# Antibody Fv substitutions against an anti-sigma factor antagonist

An arginine in a loop was the most distinctive residue of the site on this anti-sigma factor antagonist, offering both a positive charge and a long aliphatic stem. The binder was an antibody Fv with a heavy chain (HC) and a light chain (LC). All structures and binding outcomes here came from computational prediction, not measurement.

Target sequence: MELSSKTEDQVRIVTVKDTRIDAAVAIEFKDAMRAATDDGPDLVVLDLAAVGFIDSSGLGAIVAAMKHLAPQRKLALAGLTPPVDKVFRLTRMDSVFSLYPTLDDARSALAT

Starting design: VH: QVQLKQSDAELVKPGASVKISCKASGYTSEGSEMHWVKQKPEQGLDWIGYINTESGVTKYNEKFKDKVTLTADKSSSTASMHLNSLTSEDSAVYFCKRAYFSLHYWGQGTTLTVSS VL: DILMTQSHKFMSTSVGDRVSITCKASQDILFGLAWYQQKPGRSPKVLIYSASNRYTGVPDRFTGSGSGTDFTLTISNVQSEDLTDYFCQQGLDGPLTFGVGTKLELK

Modelled complex:
């Protein structure tokens, strides 16, 4: 599981480089996410544009990341591909997370 | 910019049927759920149900399943709510609402008055 | 069904004050809560989504907090235009459900 991170305009952007977030990598994803957000600003965007597949373990790992960041830090998700978007909608997680079509949309919304 | 425009207020007699429409404009091509909500004066909001405007799949609050039929027309980007066998309890403002990711849109509301 | 309870139907305040409106869910909804403002004769206006994220164009005096079952909308430096109705919504499970609302009035 490979993540990259950078901080721009008081937002920590964490980019998932892998195409899958599933049971095989869920623990590694949680650990990498904690490391990428151990410090930094209160606003975190997880860029999922490269991710084409997620299962229940992957979704649970993202929920765990949000719980870990709360209440101090806020998590938004950007760039959901159609298969991933469908998982969020079928599980009603689209009502739980802040979701944006693109990274630029997320930046614009968080910049208020 | 997505906008939801609802049909005009209706004054109808008990026992009649009515159609309330909601036309979407702007970028709304993805399979989105169009939700419908009822609000009686000085009361809370009741969720009626939704229609997926791409697939036509519907889900109804059990409370409204025998009162309401939801339809959608892709060619005109219009969702409609049909209410049957109207009574004074159906007098309310009805809203359509849609979400596109974390972007939320509400129609302006359609007032339905059922009066003898 | 998930019941959304707002414990105060009415709350009195003064311009310039800080007020907190609460919403309690009957079961864990994680962060799946939105706050709305509604003025008489108008459609609901979203203020906060995902429990704490301010919707575009909403003044920063509006702050959402909480997770799980207990949520709070805080309005700092209350303005006269803020003296209206506020309600919460959840959409995580089952039918969407709404709090009955809290009317913010001038003391």
């Amino acid at each position: 599981m490979e993540l990259s991170s950078k901080t721009e305009d008081q937002v920590r952007i964490v980019t998932v480089k892998d195409t899958r977030i599933d049971a095989a990598v869920a623990i590694e994803f949680k650990d990498a996410m904690r490391a990428a957000t151990d410090d930094g600003p209160d606003l975190v965007v997880l860029d999922l544009a490269a991710v084409g597949f997620i299962d229940s373990s992957g979704l649970g790992a993202i929920v765990a990341a949000m719980k870990h960041l709360a209440p101090q830090r806020k998590l938004a998700l950007a760039g959901l591909t159609p298969p991933v978007d469908k998982v969020f909608r079928l599980t009603r997680m689209d009502s739980v997370f802040s979701l944006y079509p693109t990274l630029d949309d997320a930046r614009s919304a968080l910049a208020t | 910019q997505v906008q939801l425009k609802q049909s005009d207020a209706e004054l109808v007699k008990p026992g009649a049927s009515v159609k309330i429409s909601c036309k979407a404009s702007g970028y709304t091509s993805e399979g989105s759920e169009m939700h419908w909500v009822k609000q009686k004066p000085e009361q809370g909001l009741d969720w009626i149900g939704y229609i997926n405007t791409e697939s036509g799949v519907t889900k109804y609050n059990e409370k409204f399943k025998d009162k309401v039929t939801l339809t959608a027309d892709k060619s005109s980007s219009t969702a409609s709510m049909h209410l049957n066998s109207l009574t004074s309890e159906d007098s309310a403002v009805y809203f359509c609402k849609r979400a596109y990711f974390s972007l939320h849109y509400w129609g302006q509301g359609t007032t339905l008055t059922v009066s003898s | 069904d998930i019941l959304m309870t707002q414990s105060h139907k009415f709350m009195s305040t003064s311009v310039g004050d800080r007020v907190s409106i609460t919403c309690k869910a009957s079961q864990d909804i994680l962060f799946g809560l939105a706050w709305y403002q509604q003025k008489p004769g108008r459609s609901p206006k979203v203020l906060i989504y995902s429990a704490s994220n301010r919707y575009t164009g909403v003044p920063d005096r509006f702050t959402g907090s909480g997770s799980g079952t207990d949520f709070t909308l805080t309005i700092s430096n209350v303005q006269s235009e803020d003296l209206t109705d506020y309600f919460c919504q959840q959409g995580l499970d089952g039918p969407l459900t709404f709090g009955v609302g809290t009317k913010l009035e001038l003391k």

Numbering runs sequentially along each chain, not by an antibody scheme, and residues without HC or LC belong to the target. At the outset, HC E33 formed a salt bridge with that arginine, R92. Each step was compared with the working design, the best one up to that point.

## HC Y100->W

HC Y100->W was flagged for a large predicted loss of affinity. The CDR-H3 tyrosine had rested against P101, but with tryptophan the complex could not be placed reliably. The larger ring may have fitted poorly, though no contacts were available to confirm this. The tyrosine stayed.

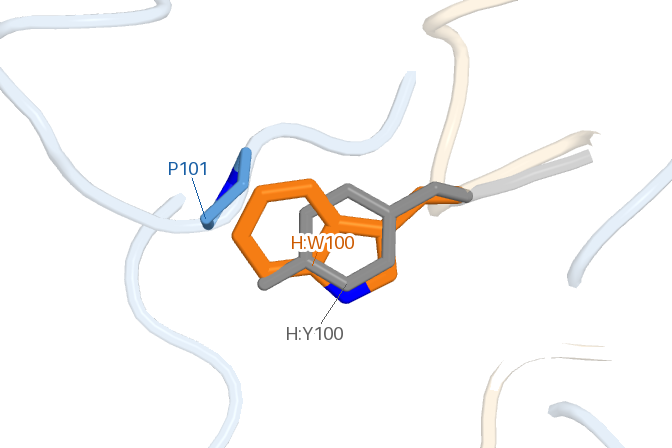
HC Y100->W beside P101, with the old side chain gray, the new one orange and target residues blue. The close-ups each come from a single predicted structure, whose polar contacts are dashed; the text goes by what most predictions agree on, which may be fewer bonds.

## LC F31->M

LC F31->M was modelled as an affinity-reducing substitution. The CDR-L1 phenylalanine had lain against M66, K67, A70 and V96, while the methionine variant gave no trustworthy arrangement. A flexible chain probably covered this largely nonpolar patch less well than a flat ring, which was retained.

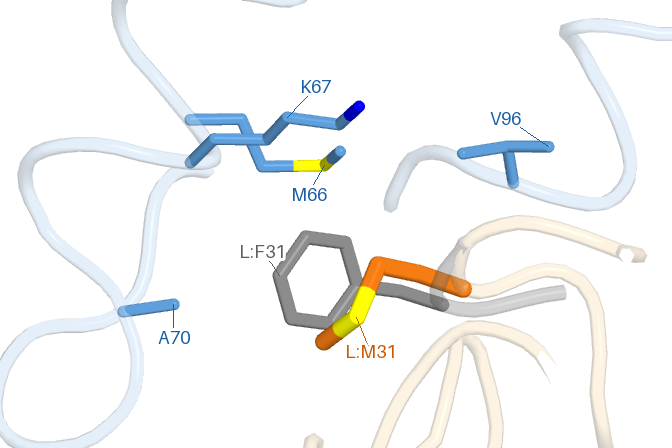
LC F31->M with target M66, K67, A70 and V96.

## HC Y100->E

With HC Y100->E, predicted binding stayed about level. Glutamate gave up the P101 contact and found no lasting partner. The binder also shifted, losing hydrogen bonds from LC S50 to the S98 backbone and from the LC L92 backbone to S95. The contacts did not explain why this cost so little, and the substitution was not adopted.

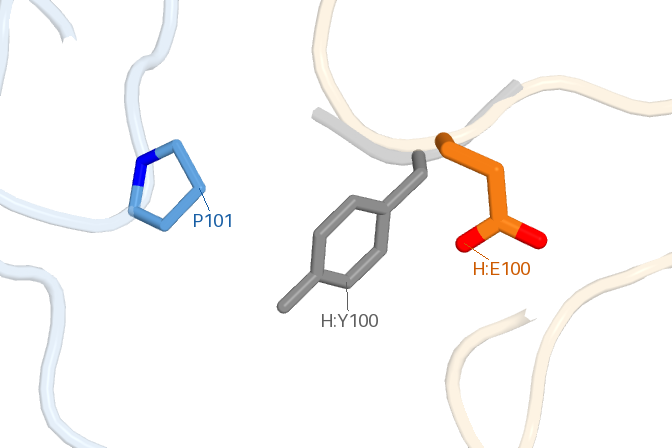
HC Y100->E with target P101.

## LC G94->L

LC G94->L was flagged for a predicted gain in affinity. The CDR-L3 glycine had made no consistent contact, whereas leucine packed against R92, plausibly along its aliphatic stem. LC L30 also reached V63, and LC S50 exchanged its hydrogen bond to the S98 backbone for one to the S95 backbone. HC Y100 left P101, and the LC L92 backbone lost its bond to S95. The added packing apparently outweighed these losses, and this variant became the working design.

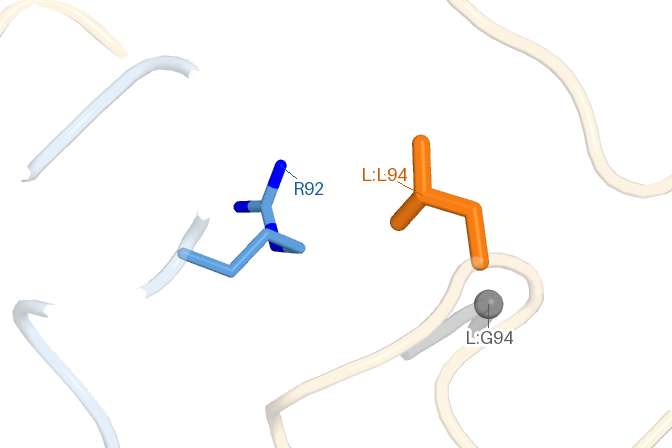
LC G94->L with target R92.

## HC Y100->L

HC Y100->L was computed to be affinity-reducing and was dropped. By now the tyrosine only grazed R89, as did leucine. Elsewhere, LC L30 came away from V63 and LC S50 stopped packing against F97. Since glutamate had been tolerated earlier, this position followed no simple chemical rule, and the effect may have been indirect.

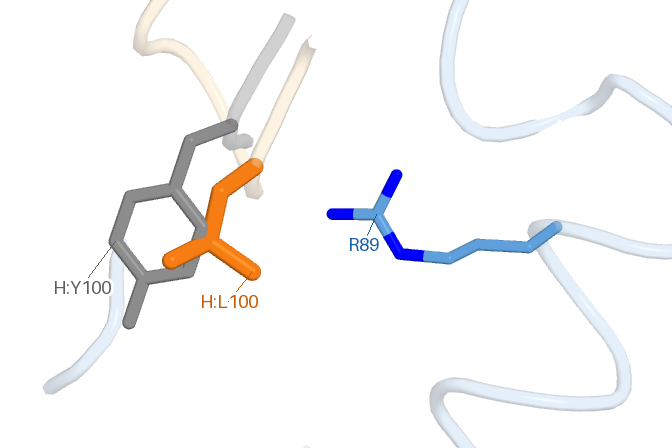
HC Y100->L with target R89.

## HC A99->K

Predicted binding went up with HC A99->K. The CDR-H3 alanine had had no regular target partner, but lysine hydrogen-bonded to the backbone of D94. Its length and terminal amino group probably let it reach a carbonyl oxygen from a previously idle position. It joined LC L94 in the working design.

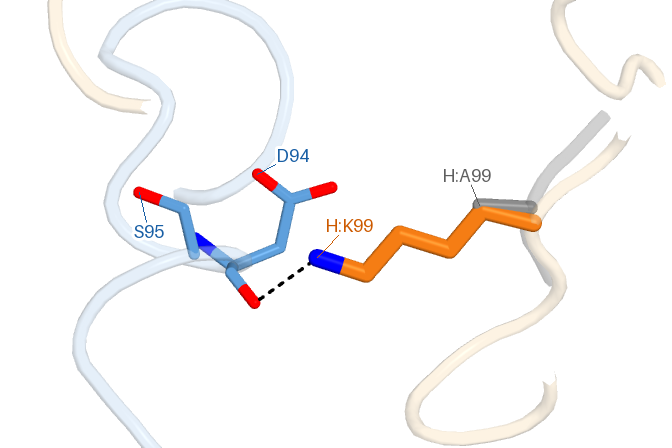
HC A99->K with target D94 and S95.

## HC E30->T

HC E30->T was flagged as making little predicted difference to affinity. Neither residue at this CDR-H1 position engaged the target consistently, which probably explained why removing the charge mattered so little. Glutamate was kept.

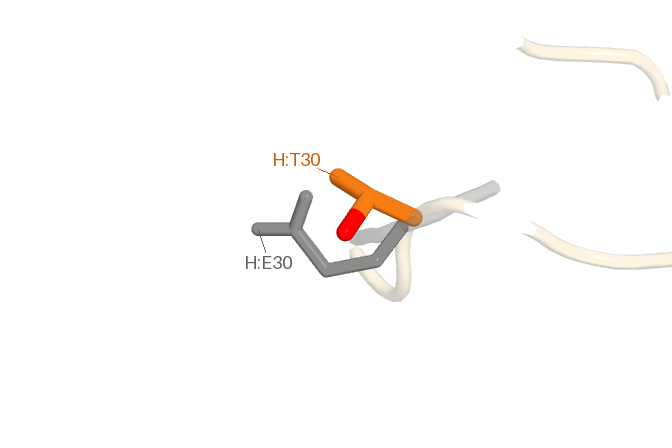
HC E30->T, with no target residue near enough to be drawn.

## LC D93->S

LC D93->S was modelled as roughly affinity-neutral. Aspartate and serine each only brushed R92. Despite its opposite charge, the CDR-L3 aspartate had formed no salt bridge there, so there was apparently little to lose. The working design was unchanged.

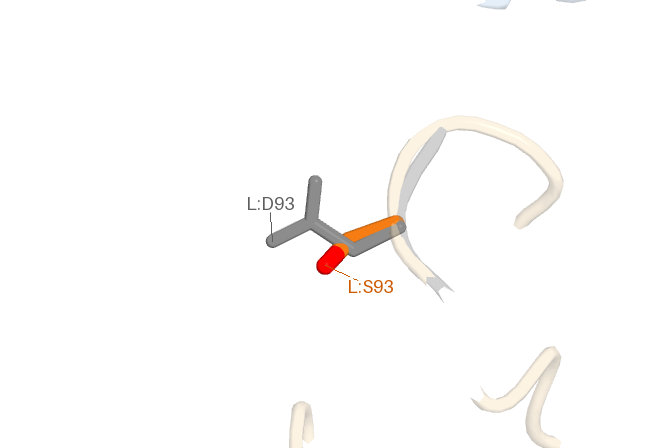
LC D93->S, with no target residue within drawing range.

## LC F31->W

Under LC F31->W, expected binding held about steady. Tryptophan preserved the packing against M66, K67 and V96 but not A70, and LC L30 lost V63. The patch seemed to accept a larger aromatic ring without rewarding it, so phenylalanine remained.

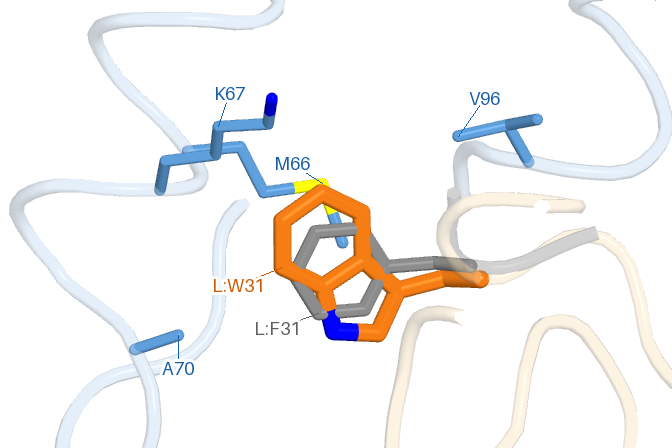
LC F31->W with target M66, K67, A70 and V96.

## HC F101->W

HC F101->W was flagged for a predicted drop in affinity. Tryptophan kept the CDR-H3 phenylalanine's contacts with target L99, Y100 and P101 and added L80. HC S102 gained packing against target Y100, and LC S50 bonded to the S98 side chain and backbone. However, hydrogen bonds from LC Y49 to S98 and from LC S50 to the S95 backbone disappeared. The extra bulk may have unsettled the neighboring polar network, and the variant was set aside.

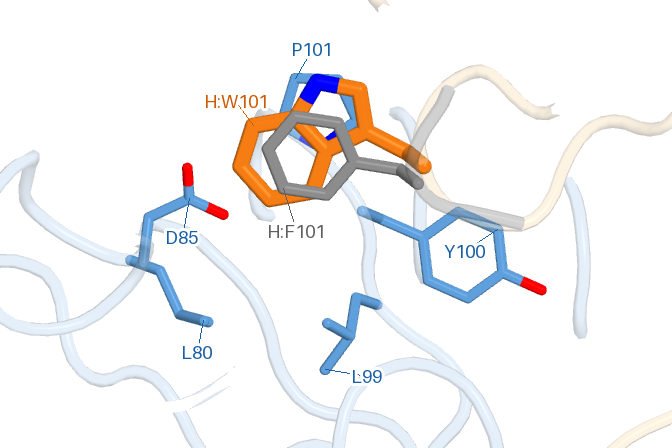
HC F101->W with target L80, D85, L99, Y100 and P101.

## LC L94->F

LC L94->F was predicted to be affinity-reducing. The ring packed against R92 as leucine had, but LC L30 lost V63. Like charges also drew together, HC E33 with D94 and HC K99 with R92. The rigid ring may have nudged the interface toward these repulsions. Leucine stayed.

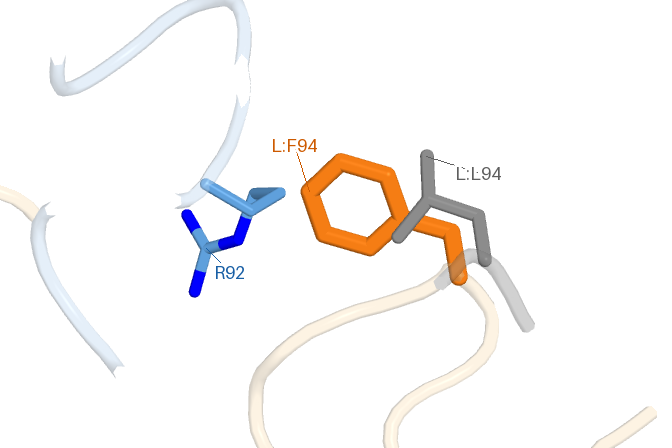
LC L94->F with target R92.

## LC L94->M

Modelled binding went down with LC L94->M. Methionine still lay against R92, and HC F101 even gained L80, so the contacts did not account for the decline. Leucine's compact, branched shape may simply have fitted better, and it was retained.

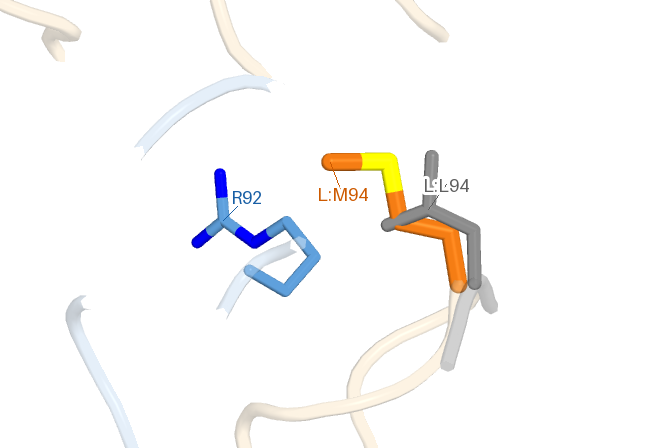
LC L94->M with target R92.

## LC S50->N

LC S50->N was flagged for a steep predicted fall in affinity. The CDR-L2 serine had hydrogen-bonded to the backbones of S95, V96 and F97 and packed against F97. Asparagine kept all but the bond to F97, added packing against V96, and bonded to the S98 side chain and backbone. Meanwhile LC Y49 lost its bond to S98. The larger amide probably crowded a space suited to a small hydroxyl, and it was not carried forward.

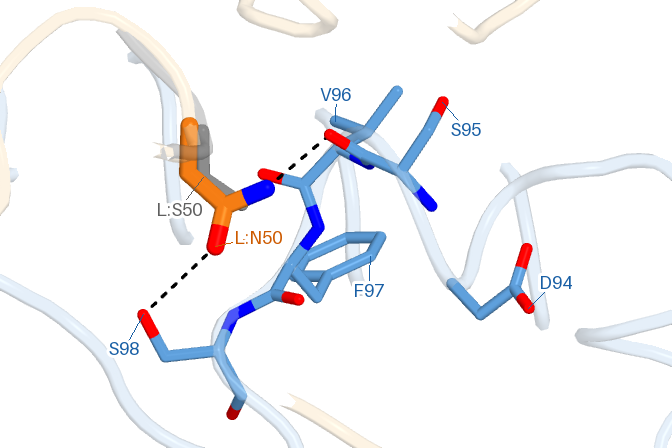
LC S50->N with target D94, S95, V96, F97 and S98.

## LC L94->R

LC L94->R was computed to be strongly affinity-reducing. Leucine's packing against R92 gave way to positive charges in close proximity, a likely source of repulsion. LC L30 lost V63, LC Y49 lost its bond to S98, and LC S50 switched from the S95 backbone to that of S98. Leucine was kept.

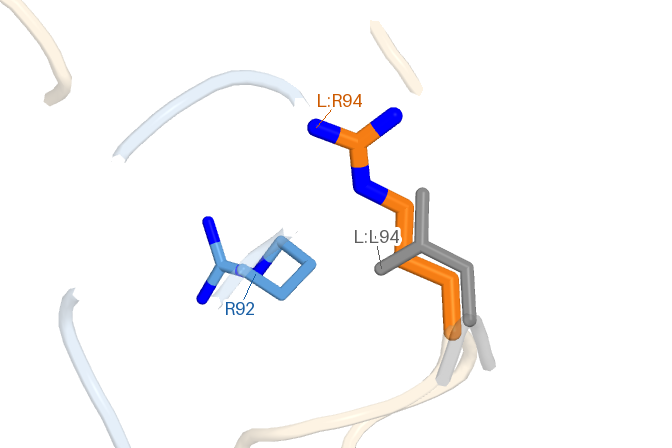
LC L94->R with target R92.

## LC F31->A

Predicted binding declined with LC F31->A. Alanine only skimmed S95 and V96, giving up the ring's packing against M66, K67, A70 and V96. The contact of LC L30 with V63 and the bond from LC Y49 to S98 also went. Together with the methionine and tryptophan results, this suggested a need for a broad aromatic face. Phenylalanine stayed.

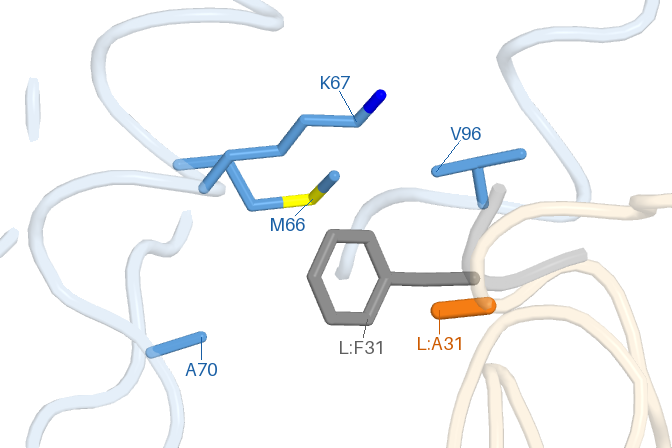
LC F31->A with target M66, K67, A70 and V96.

## The resulting design

The best design overall carried LC G94->L + HC A99->K. It was predicted to bind far better than the starting design, with a confidently modelled interface.

Final design: VH: QVQLKQSDAELVKPGASVKISCKASGYTSEGSEMHWVKQKPEQGLDWIGYINTESGVTKYNEKFKDKVTLTADKSSSTASMHLNSLTSEDSAVYFCKRKYFSLHYWGQGTTLTVSS VL: DILMTQSHKFMSTSVGDRVSITCKASQDILFGLAWYQQKPGRSPKVLIYSASNRYTGVPDRFTGSGSGTDFTLTISNVQSEDLTDYFCQQGLDLPLTFGVGTKLELK

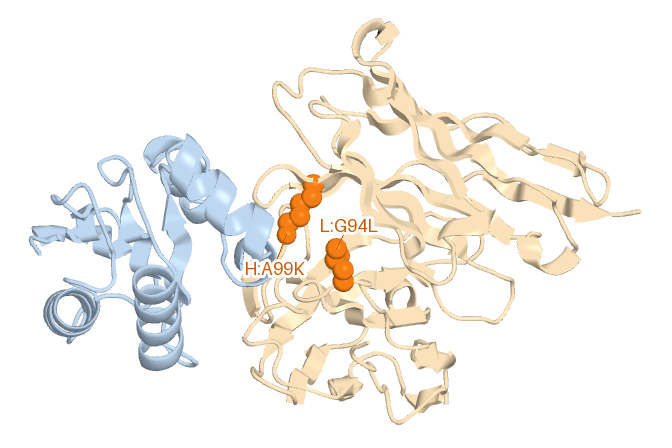
The whole final complex, with the target pale blue, the binder pale orange and side chains that differ from the start as orange spheres.

## What the target wants

The predictions favored nonpolar packing around hydrogen bonds to the target backbone. They preferred an aromatic ring at LC 31 against M66, K67, A70 and V96, phenylalanine at HC 101 against target L99, Y100 and P101, and leucine at LC 94 against R92. For polar contacts, they favored a small serine at LC 50 along S95 to F97 and a long lysine at HC 99 reaching the D94 backbone. LC L30 added packing, and LC Y49, LC S52, LC G91 and HC S102 added hydrogen bonds, though none of these was varied.

The predictions argued against a positive charge at LC 94, loss of the ring at LC 31, larger side chains at LC 50 or HC 101, and tryptophan or leucine at HC 100. The substitutions at HC 30 and LC 93 mattered little, and additional contacts alone did not ensure stronger predicted binding.